The target is an excisionase family DNA binding protein from Bosea.

Target sequence: MSVKPKTSSANDGRLAYSPEEAARITGVSRAFLYLEMQRGKLTSIKIGRRRLIRRSDLLAWVGEADHAA

Starting nanobody, numbered sequentially like the target: QVQLQESGGGLVQAGGSLTLSCAVSGLTFSTSTMGWFRQAPGKEREFVAAISPDPGYTYYTDSVKGRFTISRDNAKNTVFLQMNSLKPEDTAVYYCAAVRIALVSEANRASRYRYWGQGTQVTVSS

This is the structural model for those sequences.
Amino acid sequence: MSVKPKTSSANDGRLAYSPEEAARITGVSRAFLYLEMQRGKLTSIKIGRRRLIRRSDLLAWVGEADHAA
Amino acid sequence: QVQLQESGGGLVQAGGSLTLSCAVSGLTFSTSTMGWFRQAPGKEREFVAAISPDPGYTYYTDSVKGRFTISRDNAKNTVFLQMNSLKPEDTAVYYCAAVRIALVSEANRASRYRYWGQGTQVTVSS
Repeated sequence: MSVKPKTSSANDGRLAYSPEEAARITGVSRAFLYLEMQRGKLTSIKIGRRRLIRRSDLLAWVGEADHAA
Repeated sequence: QVQLQESGGGLVQAGGSLTLSCAVSGLTFSTSTMGWFRQAPGKEREFVAAISPDPGYTYYTDSVKGRFTISRDNAKNTVFLQMNSLKPEDTAVYYCAAVRIALVSEANRASRYRYWGQGTQVTVSS
């Protein structure tokens, strides 16, 4: 049996994700995701004490990663 | 430059097993999503299996679940496809594919994969 992620980009209705959620839906480690945010490659925002990644920024990061050479 | 090289294909009788390997160079393998696709003559390329970089979630098309196992070895920059209980309908050219970042919900889409191997033929005789 295979493990499927809980969230889907097409149908989840979500506008933003926690770093943990973003790591899970892209299948990368949290450490790598935080490094990409630190490098400015993945845009995040703070709302109060929470760091969030907007869905649009996550999708842009996914599309741009393959053009980084 | 990124290169993917499949190996392990061949001719096998129905019910048999094969292990495919795909060696990857020129890519940060440990953070990349890897996939296997196959194409039978006259058919479109179809998804077989994928594996995420961490913790290595696996995904399979329904027709291979329970028979095929994808795995990866980050120390060797190699992804594997163990194929058991092979059937004539598994006959195809099998392609290894890679992408630096993908949504796991889209890991079954060939269009999401940037890098592709040349393919290895698997032929299953009845």

All structures and binding effects here are computed estimates, and only experiments could confirm them.

What happens when the nanobody takes D54L in CDR2 and L103M in CDR3? The mutant ranks far worse, so the starting design remains the parent, the best so far. D54 makes a backbone hydrogen bond with target G27 and lies against V28 and S29 in the same loop, while L103 touches target L59. The mutant has no reliable docked position, so we cannot see which mutation is responsible.

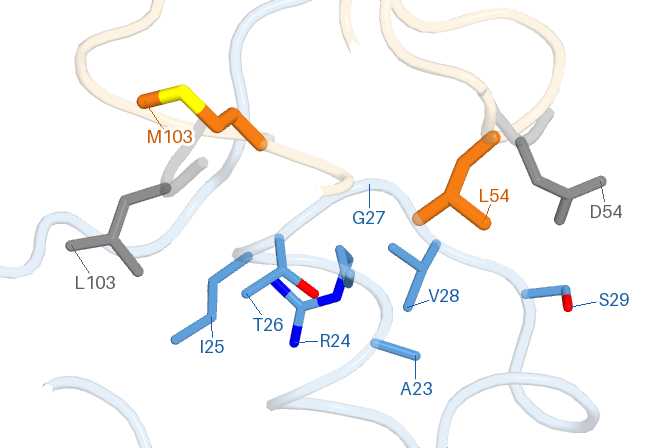
D54L and L103M overlaid on the parent's pose near target residues A23 to S29, with old side chains gray, new ones orange and the target blue. Each close-up shows one of several predicted models, with close polar atoms joined by dashes; the text follows the consensus of the predictions, so the two can differ.

How does the parent respond to S52Y in CDR2 with R100Y and L103V in CDR3? The calculation strongly disfavors the set. The original residues meet target G27, A65 and L59, respectively, but the mutant cannot be placed with confidence. Tyrosine may crowd the loop where a small serine fits, though either CDR3 mutation could also be at fault.

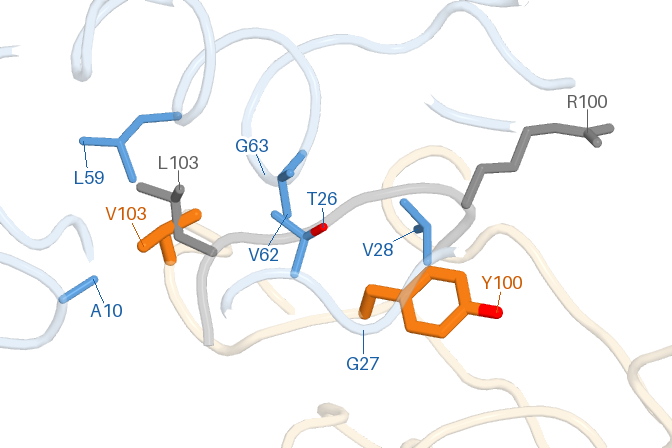
L103V and R100Y, with target residues including T26, L59 and V62.

What does V104L do alone in CDR3? It is predicted to be helpful, and this mutant becomes the parent. Like valine, leucine makes a backbone hydrogen bond with target I25 and rests against I25 and T26. As the nanobody shifts, it also reaches target G27. The extra carbon probably lets it cover more of this helix end.

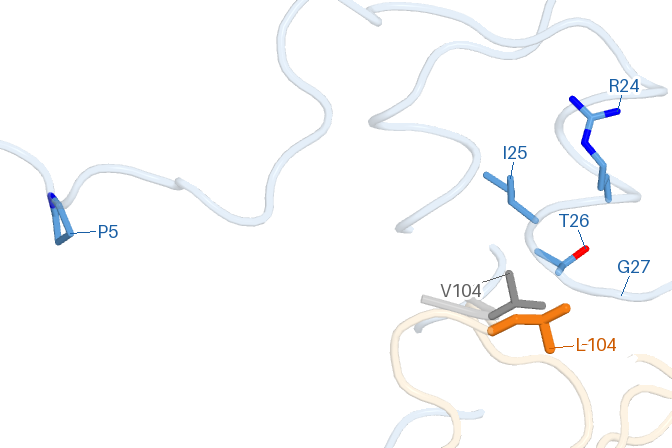
V104L beside target R24, I25, T26 and G27.

What about L103N, L104F and R114N, all in CDR3? This mutant ranks far worse and has no trustworthy pose. In the parent, L103 sits against target L59 and V62, L104 covers I25 to G27, and R114 only grazes A65. A polar asparagine seems ill suited to the greasy surface under position 103, but its effect is not isolated.

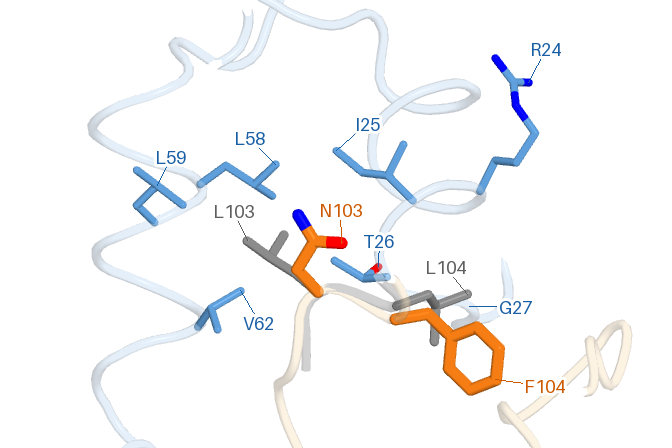
L103N and L104F overlaid on the parent's pose near target I25, T26, L59 and V62.

How do the CDR3 mutations A102E, L103M and S111Y fare? Together they are predicted to be very harmful. A102 lightly brushes target I25, T26 and V62, L103 meets L59 and V62, and S111 has no lasting contact. No dependable complex emerges. One possible cost is bringing glutamate's charge to a largely nonpolar patch.

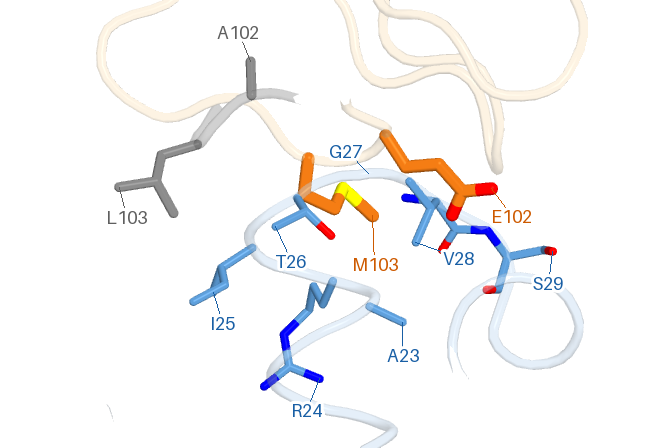
L103M and A102E overlaid on the parent's pose near target residues A23 to S29.

What follows from pairing D54F with I101W in CDR3? The pair is heavily disfavored, and the docking becomes uncertain. D54 lies along the target's G27 to S29 loop, and I101 fits against target T26, W61 and V62. Either ring could be too bulky for its site.

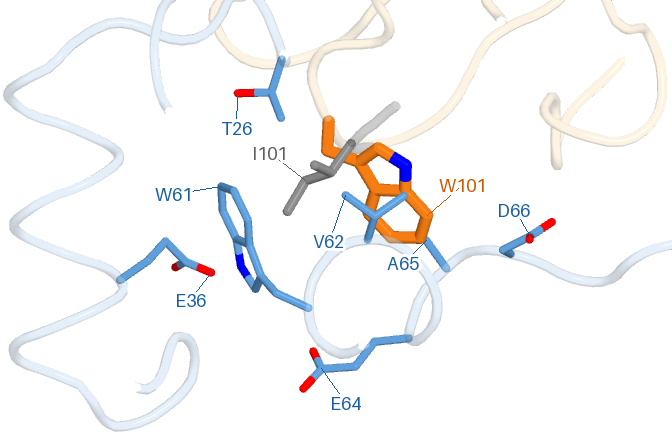
I101W overlaid on the parent's pose near target T26, W61 and V62.

Where do S52A, A102L and L103F take the design? They rank better, and all three pass into the new parent. The nanobody shifts, and where L103 met target L59 and V62, F103 also reaches A10, I25, T26 and L58. Its broad ring appears to fill a hydrophobic hollow between target helices. A52 now only skims target G27, and L102 touches as lightly as alanine did. Phenylalanine is the likeliest contributor, though this mutant cannot prove it.

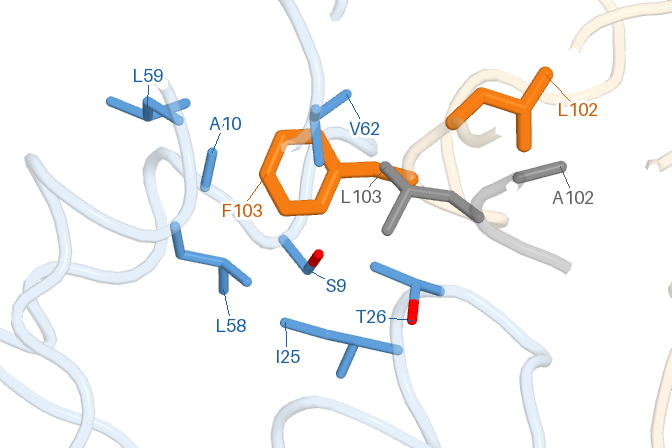
L103F and A102L among target A10, I25, T26, L58, L59 and V62.

What is the effect of F103L, L104V and R109S in CDR3? The ranking falls sharply, and no convincing pose remains. The first two mutations undo the ring in the hollow and the longer side chain over target I25 to G27, while R109 has no regular partner to lose. Shrinking neighboring hydrophobic residues together plausibly leaves too little to anchor the loop.

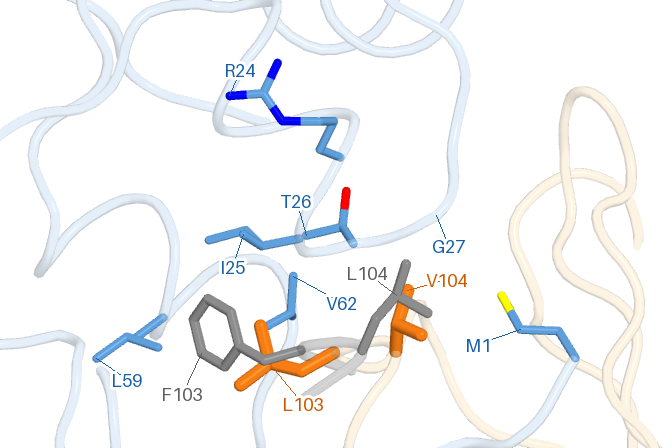
F103L and L104V near target I25, T26, G27, L59 and V62.

How does the calculation treat P53L in CDR2 with I101F and Y115W in CDR3? It strongly disfavors them. In the parent, P53 rests on target G27 and V28, I101 meets T26, W61, V62 and A65, and Y115 grazes D66. The mutant's placement is unresolved. Proline restricts the backbone, so replacing it may loosen CDR2, although the larger rings are suspects too.

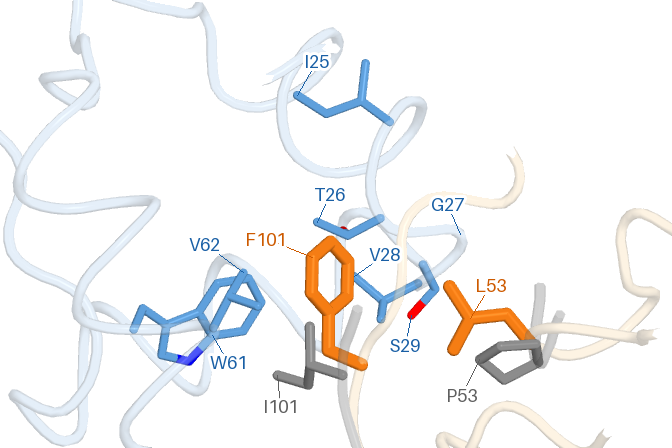
I101F and P53L overlaid on the parent's pose near target G27, V28, W61 and V62.

What comes of D54T, I101L and S105Q, the last in CDR3? The calculation favors this mutant, making it the parent. T54 keeps the backbone hydrogen bond with target G27 and adds bonds to the backbone of G27, V28 and S29, a role suited to its short, hydroxyl-bearing side chain. Q105 trades serine's contact with target T7 for hydrogen bonds to S9. L101 keeps target W61, V62 and A65 but leaves T26, and P53 eases away from the loop. The new polar contacts may outweigh those losses.

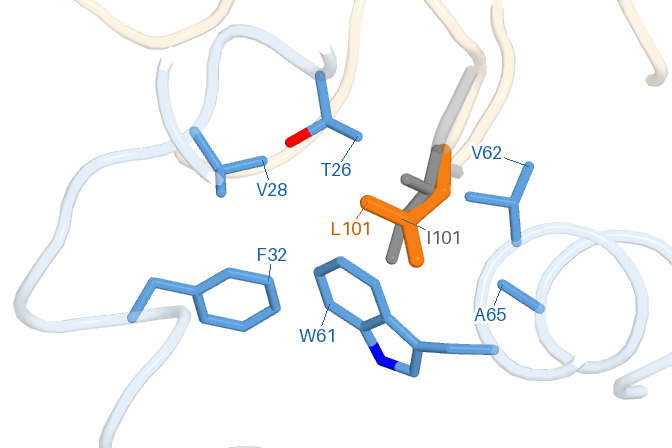
I101L with target T26, W61, V62 and A65.

What do L102I and E106Y do together in CDR3? They are predicted to help, and both are carried into the parent. I102 brushes target I25, T26 and V62 just as leucine did. The visible difference is at 106, where glutamate had no stable partner and tyrosine forms a hydrogen bond with target N11. That bond may explain the gain, though isoleucine could also influence the loop's shape.

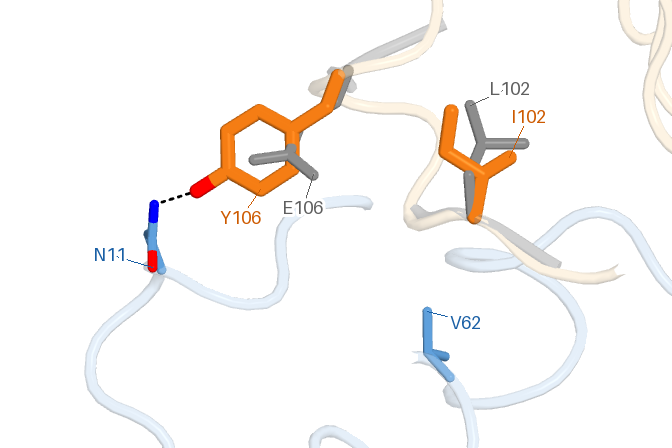
L102I and E106Y with target N11 and V62.

How does a mutant with P53N and Y57H in CDR2, plus L101Y, compare? It ranks far below the parent and cannot be docked reliably. P53 is only lightly in touch with the target loop, but Y57 lies against target R24 and G27, and L101 against W61, V62 and A65. Histidine offers less surface than tyrosine, and a ring at 101 may fit awkwardly. Their effects cannot be separated from the loss of proline.

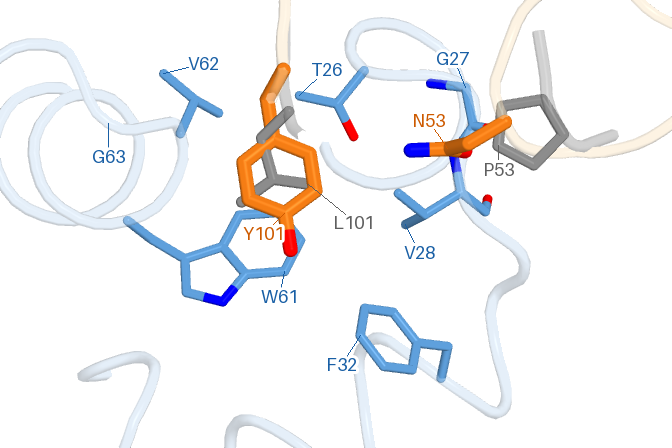
L101Y and P53N near target G27, V28, W61 and V62.

What does F103A do on its own? It is predicted to be very harmful. Phenylalanine spans target A10, I25, T26, L58, L59 and V62, whereas alanine merely skims I25, V62 and E64. The nanobody's R100 also loses target A65. Because nothing else is mutated, the drop belongs to position 103, most likely because a methyl group leaves the hollow unfilled.

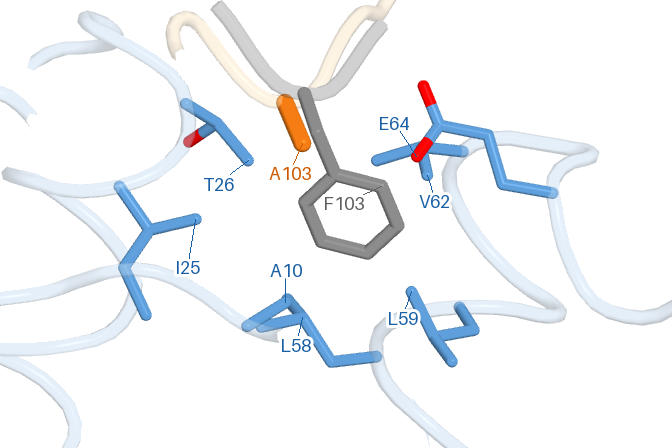
F103A among target A10, I25, T26, L58, L59, V62 and E64.

And T54Q, R100K and F103L? This mutant ranks worse. Q54 keeps the backbone bond with target G27 but lacks threonine's additional bonds to the loop. R100 touches target A65 and holds D66 through a salt bridge and a backbone hydrogen bond, while lysine, despite its matching charge, makes no lasting contact. L103 retains only target V62. The nanobody's A52 and Y57 also lose target G27, and its Y106 loses N11, so the cost is probably shared.

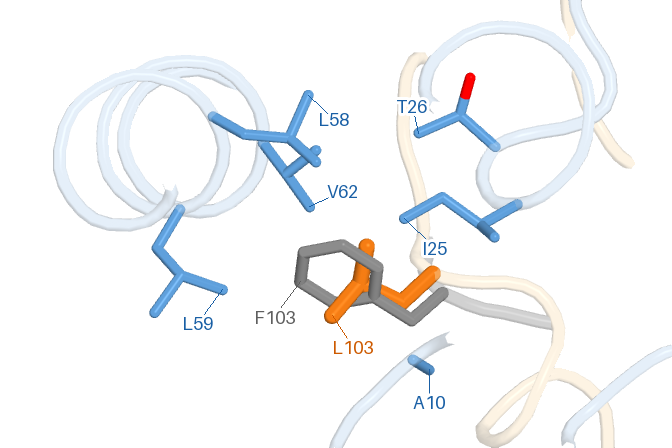
F103L among target A10, I25, T26, L58, L59 and V62.

What is the verdict on L104A with R114K? The calculation disfavors the pair. A104 preserves the backbone bond with target I25 but gives up leucine's cover of I25 to G27, and K114 loses arginine's contact with target D66. The nanobody shifts, bringing its F103, Y106 and R112 against target E64 while its R100 and L101 leave A65. Those new contacts apparently do not repay the losses.

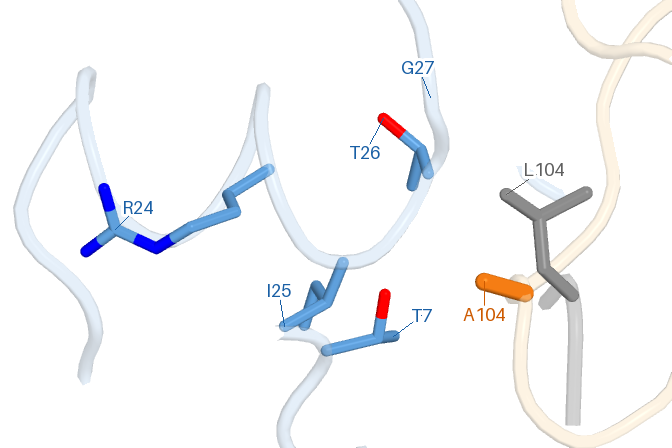
L104A beside target I25, T26 and G27.

How do V99I and Y106F in CDR3 turn out? They rank far worse. I99 loses valine's faint contact with target D66. Without a hydroxyl, F106 cannot make tyrosine's hydrogen bond with target N11, and in a shifted pose it lies against V28 and F32 instead. The hydroxyl may help orient the nanobody, although V99I could contribute to the move.

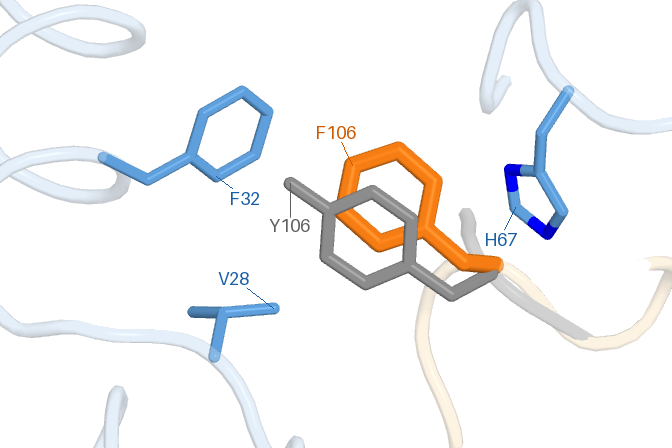
Y106F, with the parent overlaid on the new pose, near target V28, F32 and H67.

What results from P53R, Y57E and R100I? The predicted effect is severely harmful. R53 sits closer to target G27 and V28 than proline does, but E57 abandons R24 and G27, and uncharged I100 loses A65 and the salt bridge with D66. The nanobody's T31 also leaves target F32, while its A52 and T54 lose their contact and backbone bond with G27. Both CDR2 and CDR3 seem to lose their grip.

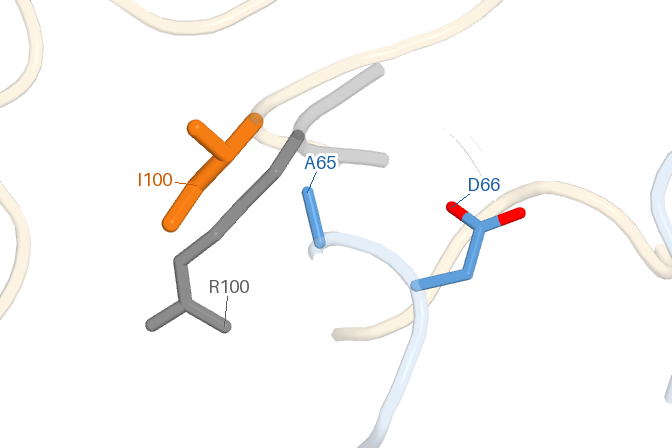
R100I with target A65 and D66.

What does P53I do by itself? The mutant is disfavored. Proline only grazes target G27 and V28, and isoleucine makes no persistent contact. Yet the pose shifts, and neighboring T54 loses its hydrogen bonds to those same target residues. New contacts from the nanobody's P55 to target G27, and its Y59 to target K4, do not compensate. Proline probably matters by shaping CDR2 so that T54 can reach its partners.

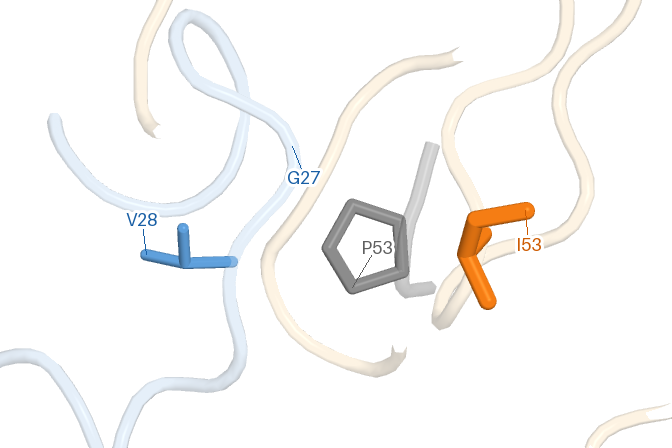
P53I beside target G27 and V28.

How does the combination of L101W and I102F rank? It comes out far worse. W101 keeps target W61, V62 and A65 and adds V28 and F32, F102 touches the target as lightly as isoleucine, and the nanobody's Y59 gains target P5. These contacts do not explain the drop, a reminder that touching more of the target need not improve a design.

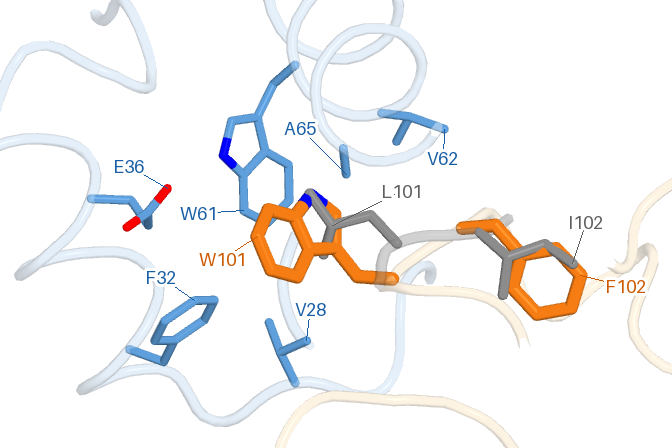
L101W and I102F near target V28, F32, W61, V62 and A65.

The best design overall is the parent carrying S52A, D54T, I101L, A102I, L103F, V104L, S105Q and E106Y. It ranks far better than the start, and its interface is predicted with confidence.

Final sequence: QVQLQESGGGLVQAGGSLTLSCAVSGLTFSTSTMGWFRQAPGKEREFVAAIAPTPGYTYYTDSVKGRFTISRDNAKNTVFLQMNSLKPEDTAVYYCAAVRLIFLQYANRASRYRYWGQGTQVTVSS

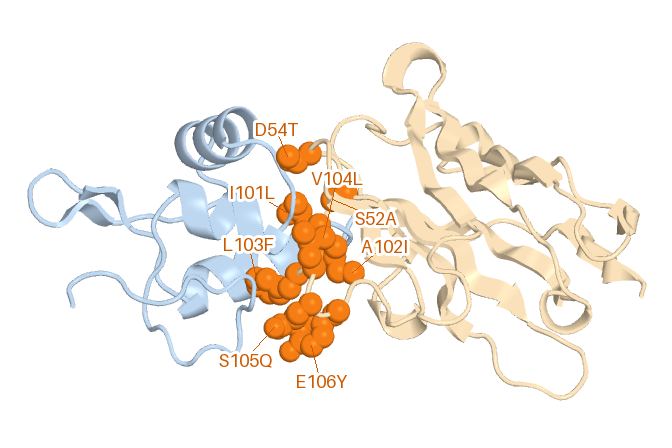
The final complex, with the target pale blue, the nanobody pale orange and side chains that differ from the start as orange spheres.

The predictions favor a hydrophobic CDR3 center against this target. The clearest preference is phenylalanine at nanobody position 103, among target A10, I25, T26, L58, L59 and V62. Leucine at 104 covers target I25 to G27 beside a backbone hydrogen bond, and leucine at 101 meets target W61, V62 and A65.

Around that center, they favor well-placed polar groups: the nanobody's T54, apparently positioned by P53, for the target's G27 loop, Q105 for target S9, Y106 for target N11, and R100, flanked by R114 and Y115, for target D66. The nanobody's Y57 adds cover over target R24 and G27. Most of these preferences are inferred from grouped mutations.

The calculations argue against shrinking 103 or 104, replacing P53, removing the hydroxyl at 106, or giving up arginine at 100. Every mutant with an aromatic ring at 101 also ranks far worse, though always with other mutations present.